The target was the ribonuclease VapC from Nitrospirales: MNRPFLIDSDVLIDYLKGFDLACDLMETHIDRIGLSVITIAEIRAGIKGREEEQAFEQFLSAIPHYDVTRTIAEMGGDWVRQFGRSHGVEIPDALIAATAATHNLELKTLNTKHYPMIKDLAQAYQKS

The starting design was an 83-residue minibinder: MDLEVFFVYIVRYLLRKYLKLTLEELEERKEIALEGFKLYEKVKNSSPEEVQKALEELAKKFGEYPEIVDIVAEIVLIFVASN

In silico complex, binder last:
């Protein structure tokens, strides 16, 4: 019915910190939530303790996630070539965008400047 | 990251996803997750027998919501084991 969401790291971090706008977004749309494996890597890189690690593993068991395929890697690399110098696009964001494009997902992010390849991308919510 | 907030919001996600609690029910039942974290803090260095006793007390206190308590207790056990 509705396009599934691809939740970017900034939104997911807000949720895990209890920010109400992220909670409203994710809990209202619970059946549309998905993650790029790039986002999983970004969150894991910031984990500091065993409790956080195990809690995150329980969380991941409940959420669909999307692998970086060769097609996604090639598309992401092409976008870094196109936008890297002009917009500072780096591999992680390009792979997330390519995942969204490949699977027709609606990217949910606060950092729309990182995604010049996505037309009409609006911030997922505005923080005061 | 505040570990209590991390615990509570992972529990909330699991309750929403697996038990299909509405947003209103998540708010009405939020005390159960909060009590679960307080329990973890109380027993995180306790013997397995003491942990089990504390979880039985949680289940009695919130006996009207056994499925919610089961999810909360499982995450408490994971936190205790990871401590």
């Amino acid at each position: 019915m509705n396009r599934p969401f691809l939740i970017d790291s900034d939104v997911l971090i807000d949720y895990l910190k209890g920010f109400d706008l992220a909670c409203d977004l994710m809990e209202t749309h619970i059946d549309r939530i998905g993650l790029s494996v790039i986002t999983i890597a970004e969150i894991r890189a910031g984990i500091k303790g065993r409790e956080e690690e195990q809690a995150f593993e329980q969380f991941l068991s409940a959420i669909p996630h999307y692998d970086v395929t060769r097609t996604i890697a090639e598309m992401g690399g092409d976008w870094v070539r196109q936008f890297g110098r002009s917009h500072g696009v780096e591999i992680p964001d390009a792979l997330i965008a390519a995942t969204a494009a490949t699977h027709n997902l609606e990217l949910k992010t606060l950092n729309t400047k990182h995604y010049p390849m996505i037309k009409d991308l609006a911030q997922a919510y505005q923080k005061s | 990251m505040d570990l209590e907030v991390f615990f509570v919001y992972i529990v909330r996600y699991l309750l929403r996803k697996y038990l299909k609690l509405t947003l209103e029910e998540l708010e009405e039942r939020k005390e159960i997750a909060l009590e679960g974290f307080k329990l973890y803090e109380k027993v995180k260095n306790s013997s397995p027998e003491e942990v089990q006793k504390a979880l039985e007390e949680l289940a009695k206190k919130f006996g009207e919501y056994p499925e919610i308590v089961d999810i909360v207790a499982e995450i408490v056990l994971i936190f205790v084991a990871s401590n």

The site was a mostly helical surface of VapC with a hydrophobic middle (Y15, L16, M26, I30, A55, F59, A62, I63), bordered by E27 and D31 on one side and R50, E51, E52, Q54 and Q58 on the other. The binder laid helix 1 across the middle and helix 4 along the target's R50 to Q58 stretch. All structures and binding effects here were computed, and none was measured. Each design was made from, and compared with, the best one so far, called the parent.

K17L, in binder helix 1, was expected to reduce affinity. The lysine had rested against target I30 and formed a salt bridge with target D31. Leucine kept the I30 contact and reached target A62, but could not pair with the aspartate, and binder Y13 lost its own contact with A62. The added hydrophobic contact apparently did not pay for the missing charge pair.

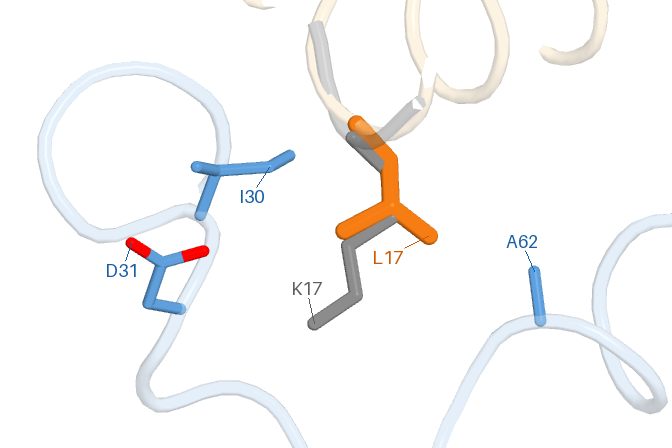
K17L beside target I30, D31 and A62, with the old side chain in gray, the new one in orange and target residues in blue. Here and below, any dashes link polar atoms that lie close in one sampled model; the text goes by what most predictions agree on, which may be fewer bonds.

With L26D, in helix 2, computed binding went down sharply. The leucine had only grazed target E27, yet the variant could not be placed reliably on the target. An aspartate might repel that glutamate or disturb the binder's own packing, though so slight a contact did not settle the cause.

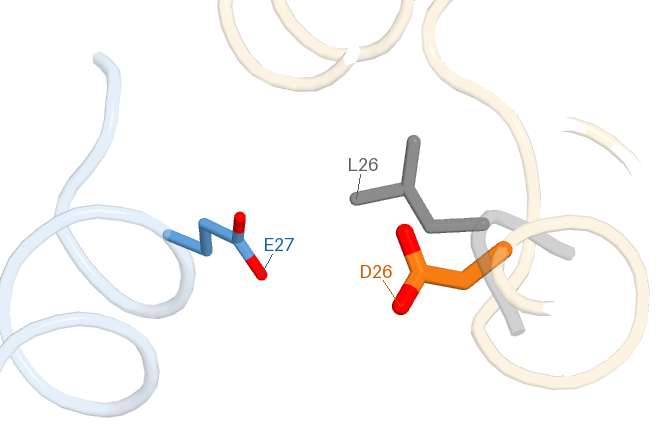
L26D with target E27.

L14Q, in helix 1, was expected to reduce affinity greatly. The leucine had made only marginal contact with target Q58 and A62, and with glutamine no dependable binding mode emerged. Lost target contacts hardly explained this. Perhaps the leucine helped hold helix 1 against the rest of the binder, a job poorly suited to a polar amide.

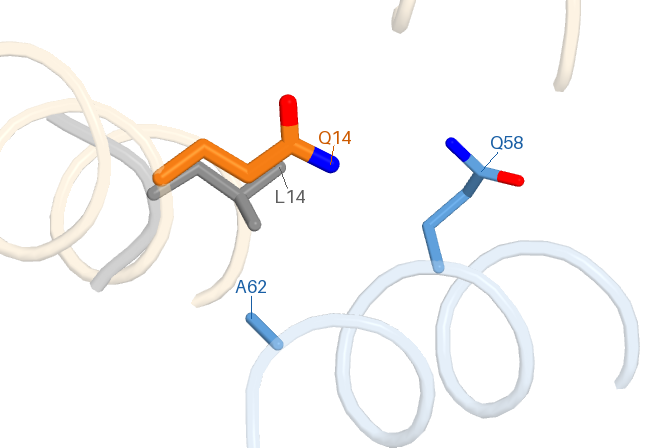
L14Q, laid onto the parent's pose, with target Q58 and A62.

E74K, in helix 4, sent computed binding up. The glutamate had no consistent partner on the target, whereas the lysine hydrogen-bonded to target Q58, and binder L14 now settled against that glutamine too. Lysine is a long, flexible donor that can reach an amide oxygen, and reversing the charge may also have suited a site rich in acidic residues. This design became the parent.

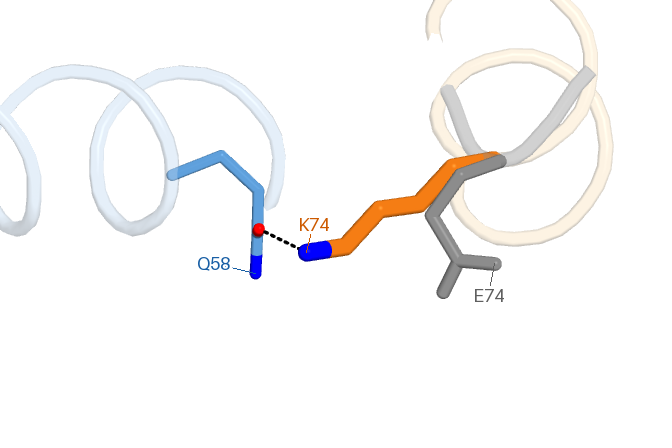
E74K with target Q58.

Y13F, in helix 1, was expected to enhance affinity. The tyrosine had sat among target Y15, M26, I30, F59, A62 and I63. Phenylalanine exchanged A62 for target I33 and kept the others, along with the hydrogen bond from its backbone to Y15, while binder K17 picked up A62. Burying a hydroxyl without a partner is costly, so removing it probably let the ring fit this hydrophobic pocket better. The change joined E74K in the parent.

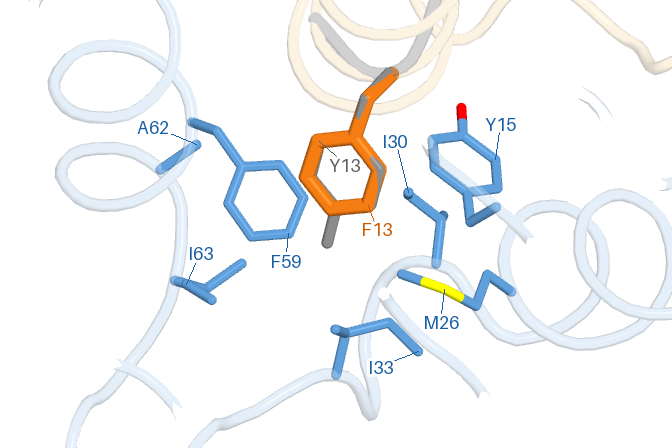
Y13F among target Y15, M26, I30, I33, F59, A62 and I63.

S82G, at the end of helix 4, left computed binding about the same. Serine had leaned on target R50 and E51, which glycine scarcely reached, and binder F6 lost touch with target A55. These contacts seemed to contribute little, and the parent was kept.

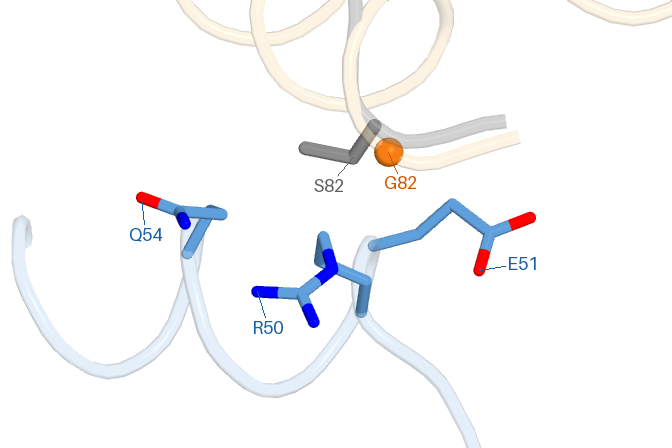
S82G near target R50, E51 and Q54.

V5I, early in helix 1, had no appreciable effect on predicted affinity. Both side chains lay against target K17, and the extra carbon of isoleucine found no new partner.

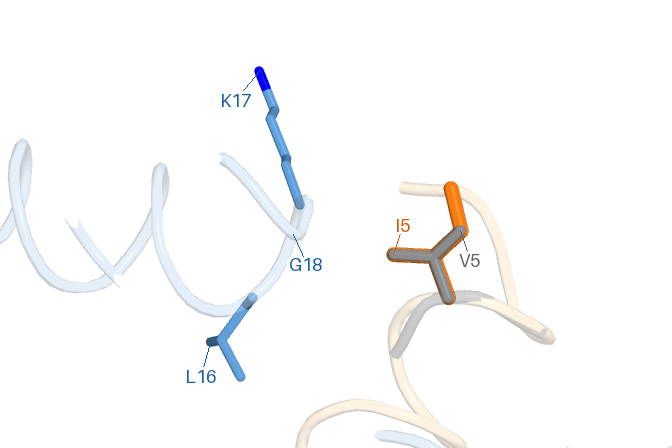
V5I beside target L16, K17 and G18.

Computed binding held steady with V5T. Threonine, shaped much like valine, preserved the contact with target K17, although binder F6 drew away from target L16. Position 5 thus accepted either β-branched replacement, polar or not, and valine stayed.

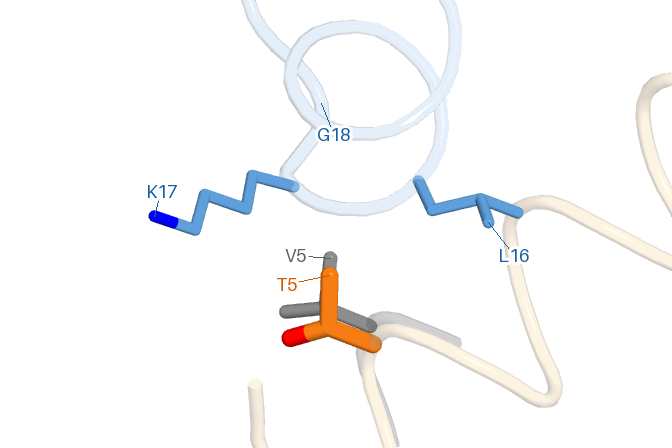
V5T beside target L16, K17 and G18.

S82A was expected to leave affinity essentially unchanged. Alanine touched target R50 and E51 just as serine had, suggesting that the hydroxyl was dispensable.

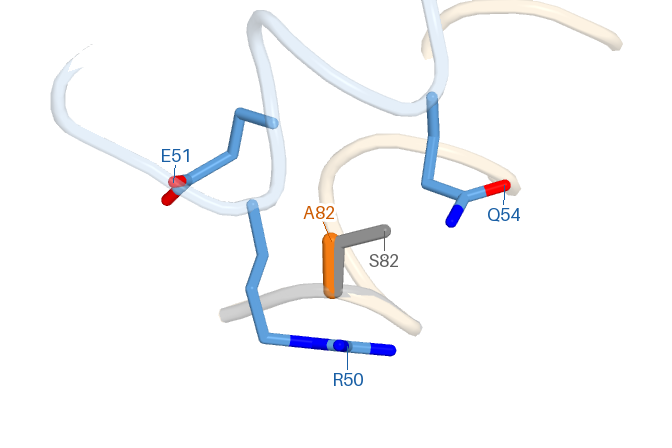
S82A near target R50, E51 and Q54.

N83R, at the binder's C-terminus, made little difference to computed binding. The asparagine had merely brushed target E51, and arginine did the same, forming no salt bridge despite its opposite charge.

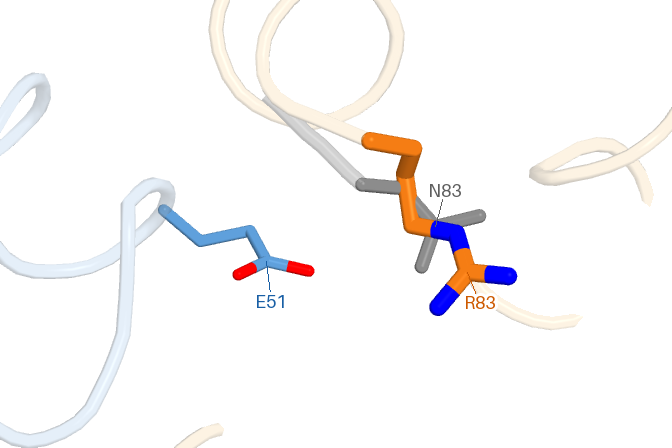
N83R with target E51.

With N83K, predicted affinity stayed level with the parent's. Lysine also made only glancing contact with target E51. A chain end may be too mobile and exposed to hold a charge pair, and neither basic residue was carried forward.

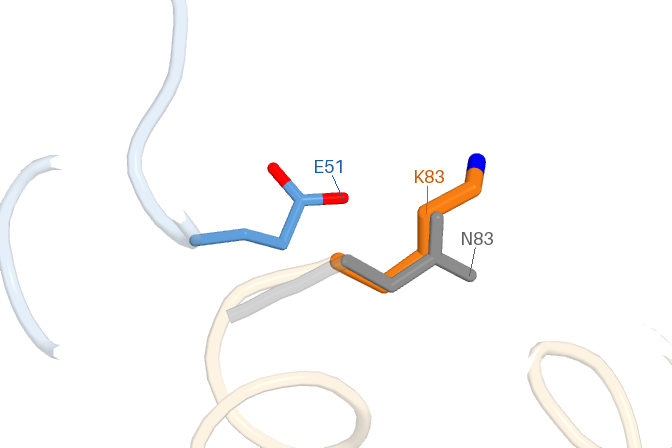
N83K with target E51.

L23T, in helix 2, left computed binding roughly where it was. Leucine's packing against target E27 gave way to a hydrogen bond from threonine. Elsewhere, binder Y9 gained contact with target L16, while binder F13 lost target I33. The gains and losses may have cancelled, and leucine was retained.

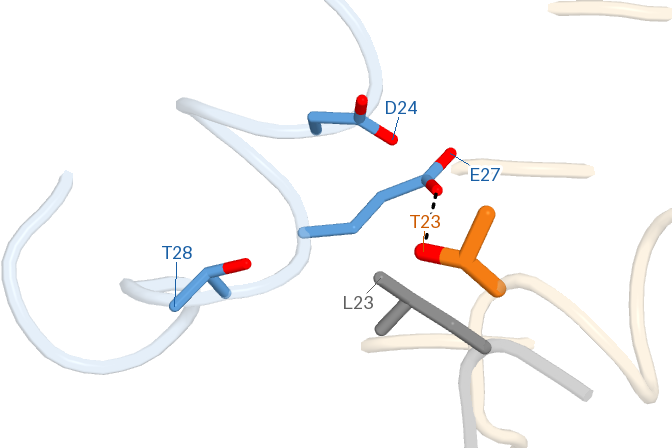
L23T near target D24, E27 and T28.

I78S, in helix 4, was expected neither to enhance nor to reduce affinity. Isoleucine had spanned target Q54 and Q58, while serine reached only Q54. Binder K74 lost its hydrogen bond to Q58, binder I75 parted from the same residue, and target E51 traded binder S82 for binder L3 as a neighbour. The contacts did not explain why these losses cost so little, and the result cautioned against crediting the E74K gain to its hydrogen bond alone. The parent stayed.

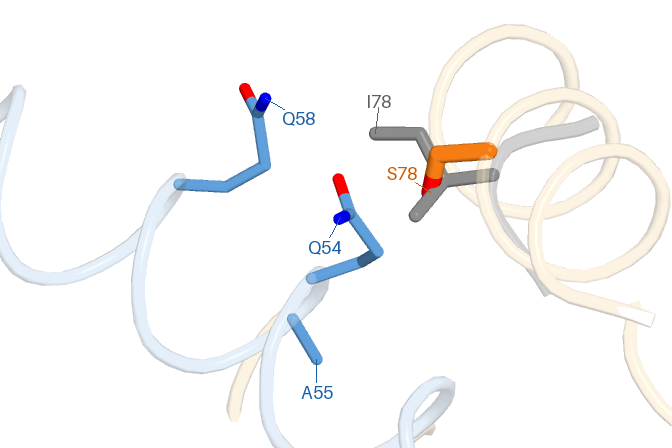
I78S beside target Q54, A55 and Q58.

F13P drove computed binding far down. Phenylalanine had filled the hydrophobic pocket and bonded through its backbone to target Y15, but the proline variant had no convincing placement. Proline lacks both the aromatic ring and the backbone NH that a helix needs, so it probably emptied the pocket and distorted helix 1 at once.

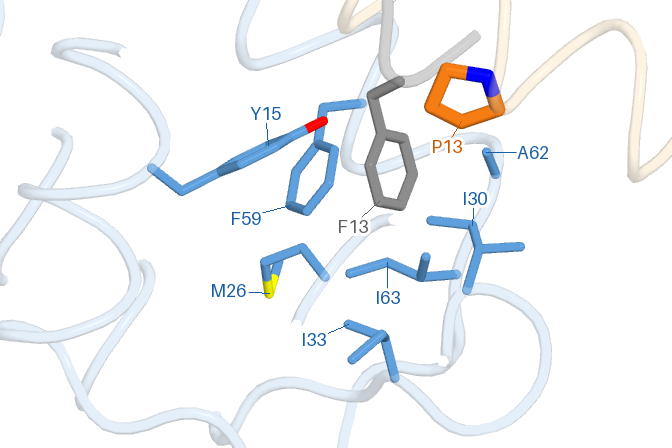
F13P with target Y15, M26, I30, I33, F59, A62 and I63.

After S82E, computed binding was much the same. Glutamate kept serine's contacts with target R50 and E51, reached target Q54 and formed a salt bridge with R50. An exposed charge pair often barely repays the cost of shedding water, which could be why it did no better than glycine or alanine. Serine remained in the parent.

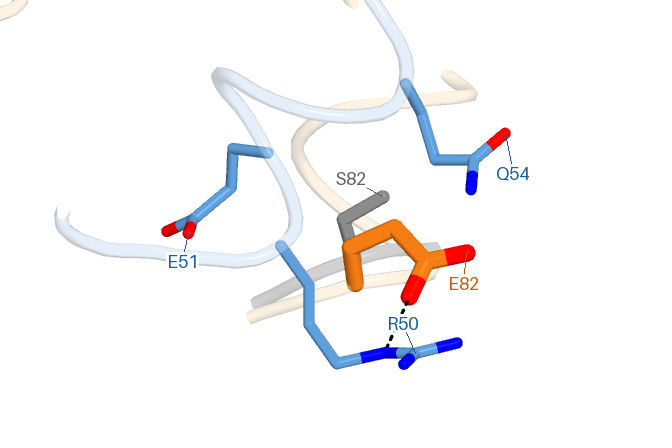
S82E near target R50, E51 and Q54.

F13K was expected to reduce affinity severely. Lysine touched only target I30 and A62, giving up most of the pocket and the backbone bond to target Y15, and the binder shifted. Its M1, D2 and L3 made new contacts with target E52, L16 and E51, respectively. Meanwhile binder V5 left target K17, binder F6 left target E52, and binder Y9 lost its backbone bond to Y15. The pocket most likely could not accommodate a buried charge.

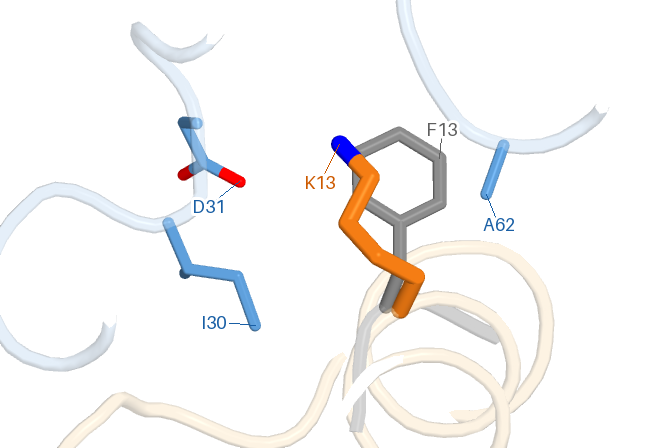
F13K, with the old binder laid onto the new pose, near target I30, D31 and A62.

R16Y, in helix 1, brought computed binding down steeply. Like arginine, tyrosine hydrogen-bonded to the backbone of target E27 and lay against target E27 and I30. The only contact lost was between binder F13 and target I33, which L23T had shed harmlessly, so the contacts did not account for the drop. Losing a positive charge near the acidic target residues E27 and D31 was one plausible cause.

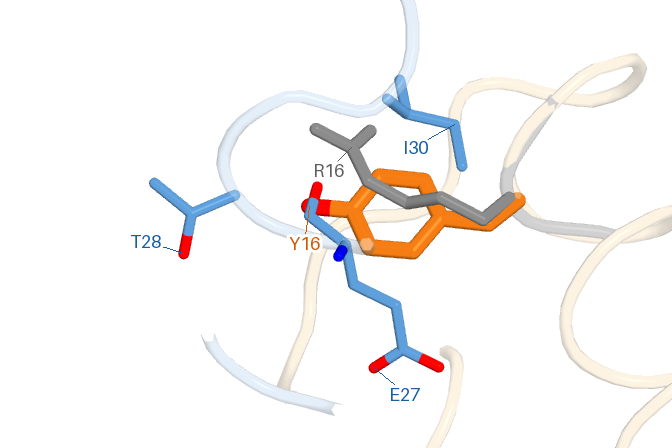
R16Y beside target E27, T28 and I30.

With F6R, in helix 1, computed binding went down. Phenylalanine had covered target L16, E52 and A55. Arginine still touched L16 and E52 and added a salt bridge to the latter, but lost A55. Binder Y9 stopped packing against target Y15, binder I10 came off L16, and binder L3 moved from E52 to target E51. The new charge pair seemingly could not offset looser packing along the helix, and the change was dropped.

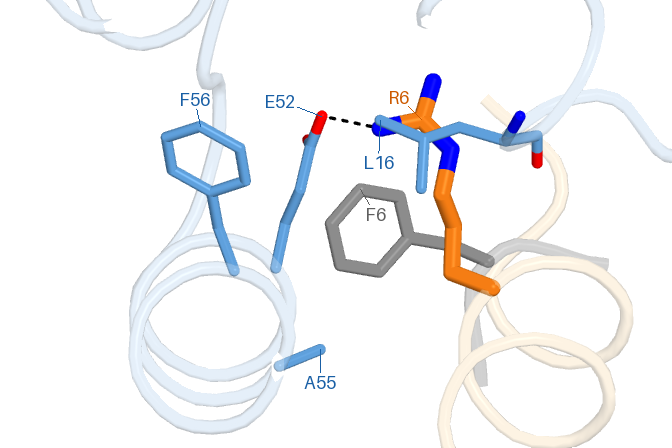
F6R among target L16, E52, A55 and F56.

The best design overall carried E74K and Y13F. Its computed binding was far above that of the starting design, and its interface was predicted with confidence.

Its sequence was: MDLEVFFVYIVRFLLRKYLKLTLEELEERKEIALEGFKLYEKVKNSSPEEVQKALEELAKKFGEYPEIVDIVAKIVLIFVASN

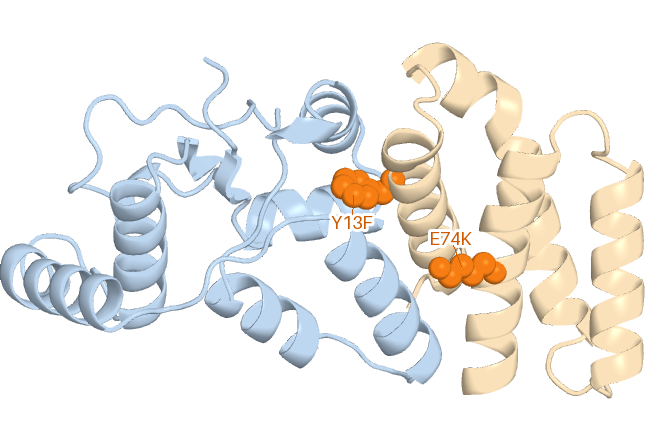
The whole final complex, with the target in pale blue, the binder in pale orange and the changed side chains, F13 and K74, as orange spheres.

The predictions favored a binder whose helix 1 presented a hydrophobic face of F6, Y9, I10 and F13 to the middle of the site. Phenylalanine was the best residue tried at position 13, in the pocket formed by target Y15, M26, I30, I33, F59 and I63, and it outdid arginine at position 6. Beside that face, the preferred design set basic side chains against target E27 and D31: replacing binder R16 or K17 was costly, while R12 made a salt bridge that went untested. On helix 4, lysine was favored over glutamate at position 74, near target Q58.

Binder positions 5, 23, 78, 82 and 83 tolerated the changes tried, but even a new hydrogen bond or salt bridge there brought no predicted gain. The predictions argued against a positive charge at binder position 6 or 13, proline at 13, and loss of the basic residues at 16 and 17. They also disfavored polar replacements for binder L14 and L26, which mattered far more than their slight contact with the target suggested.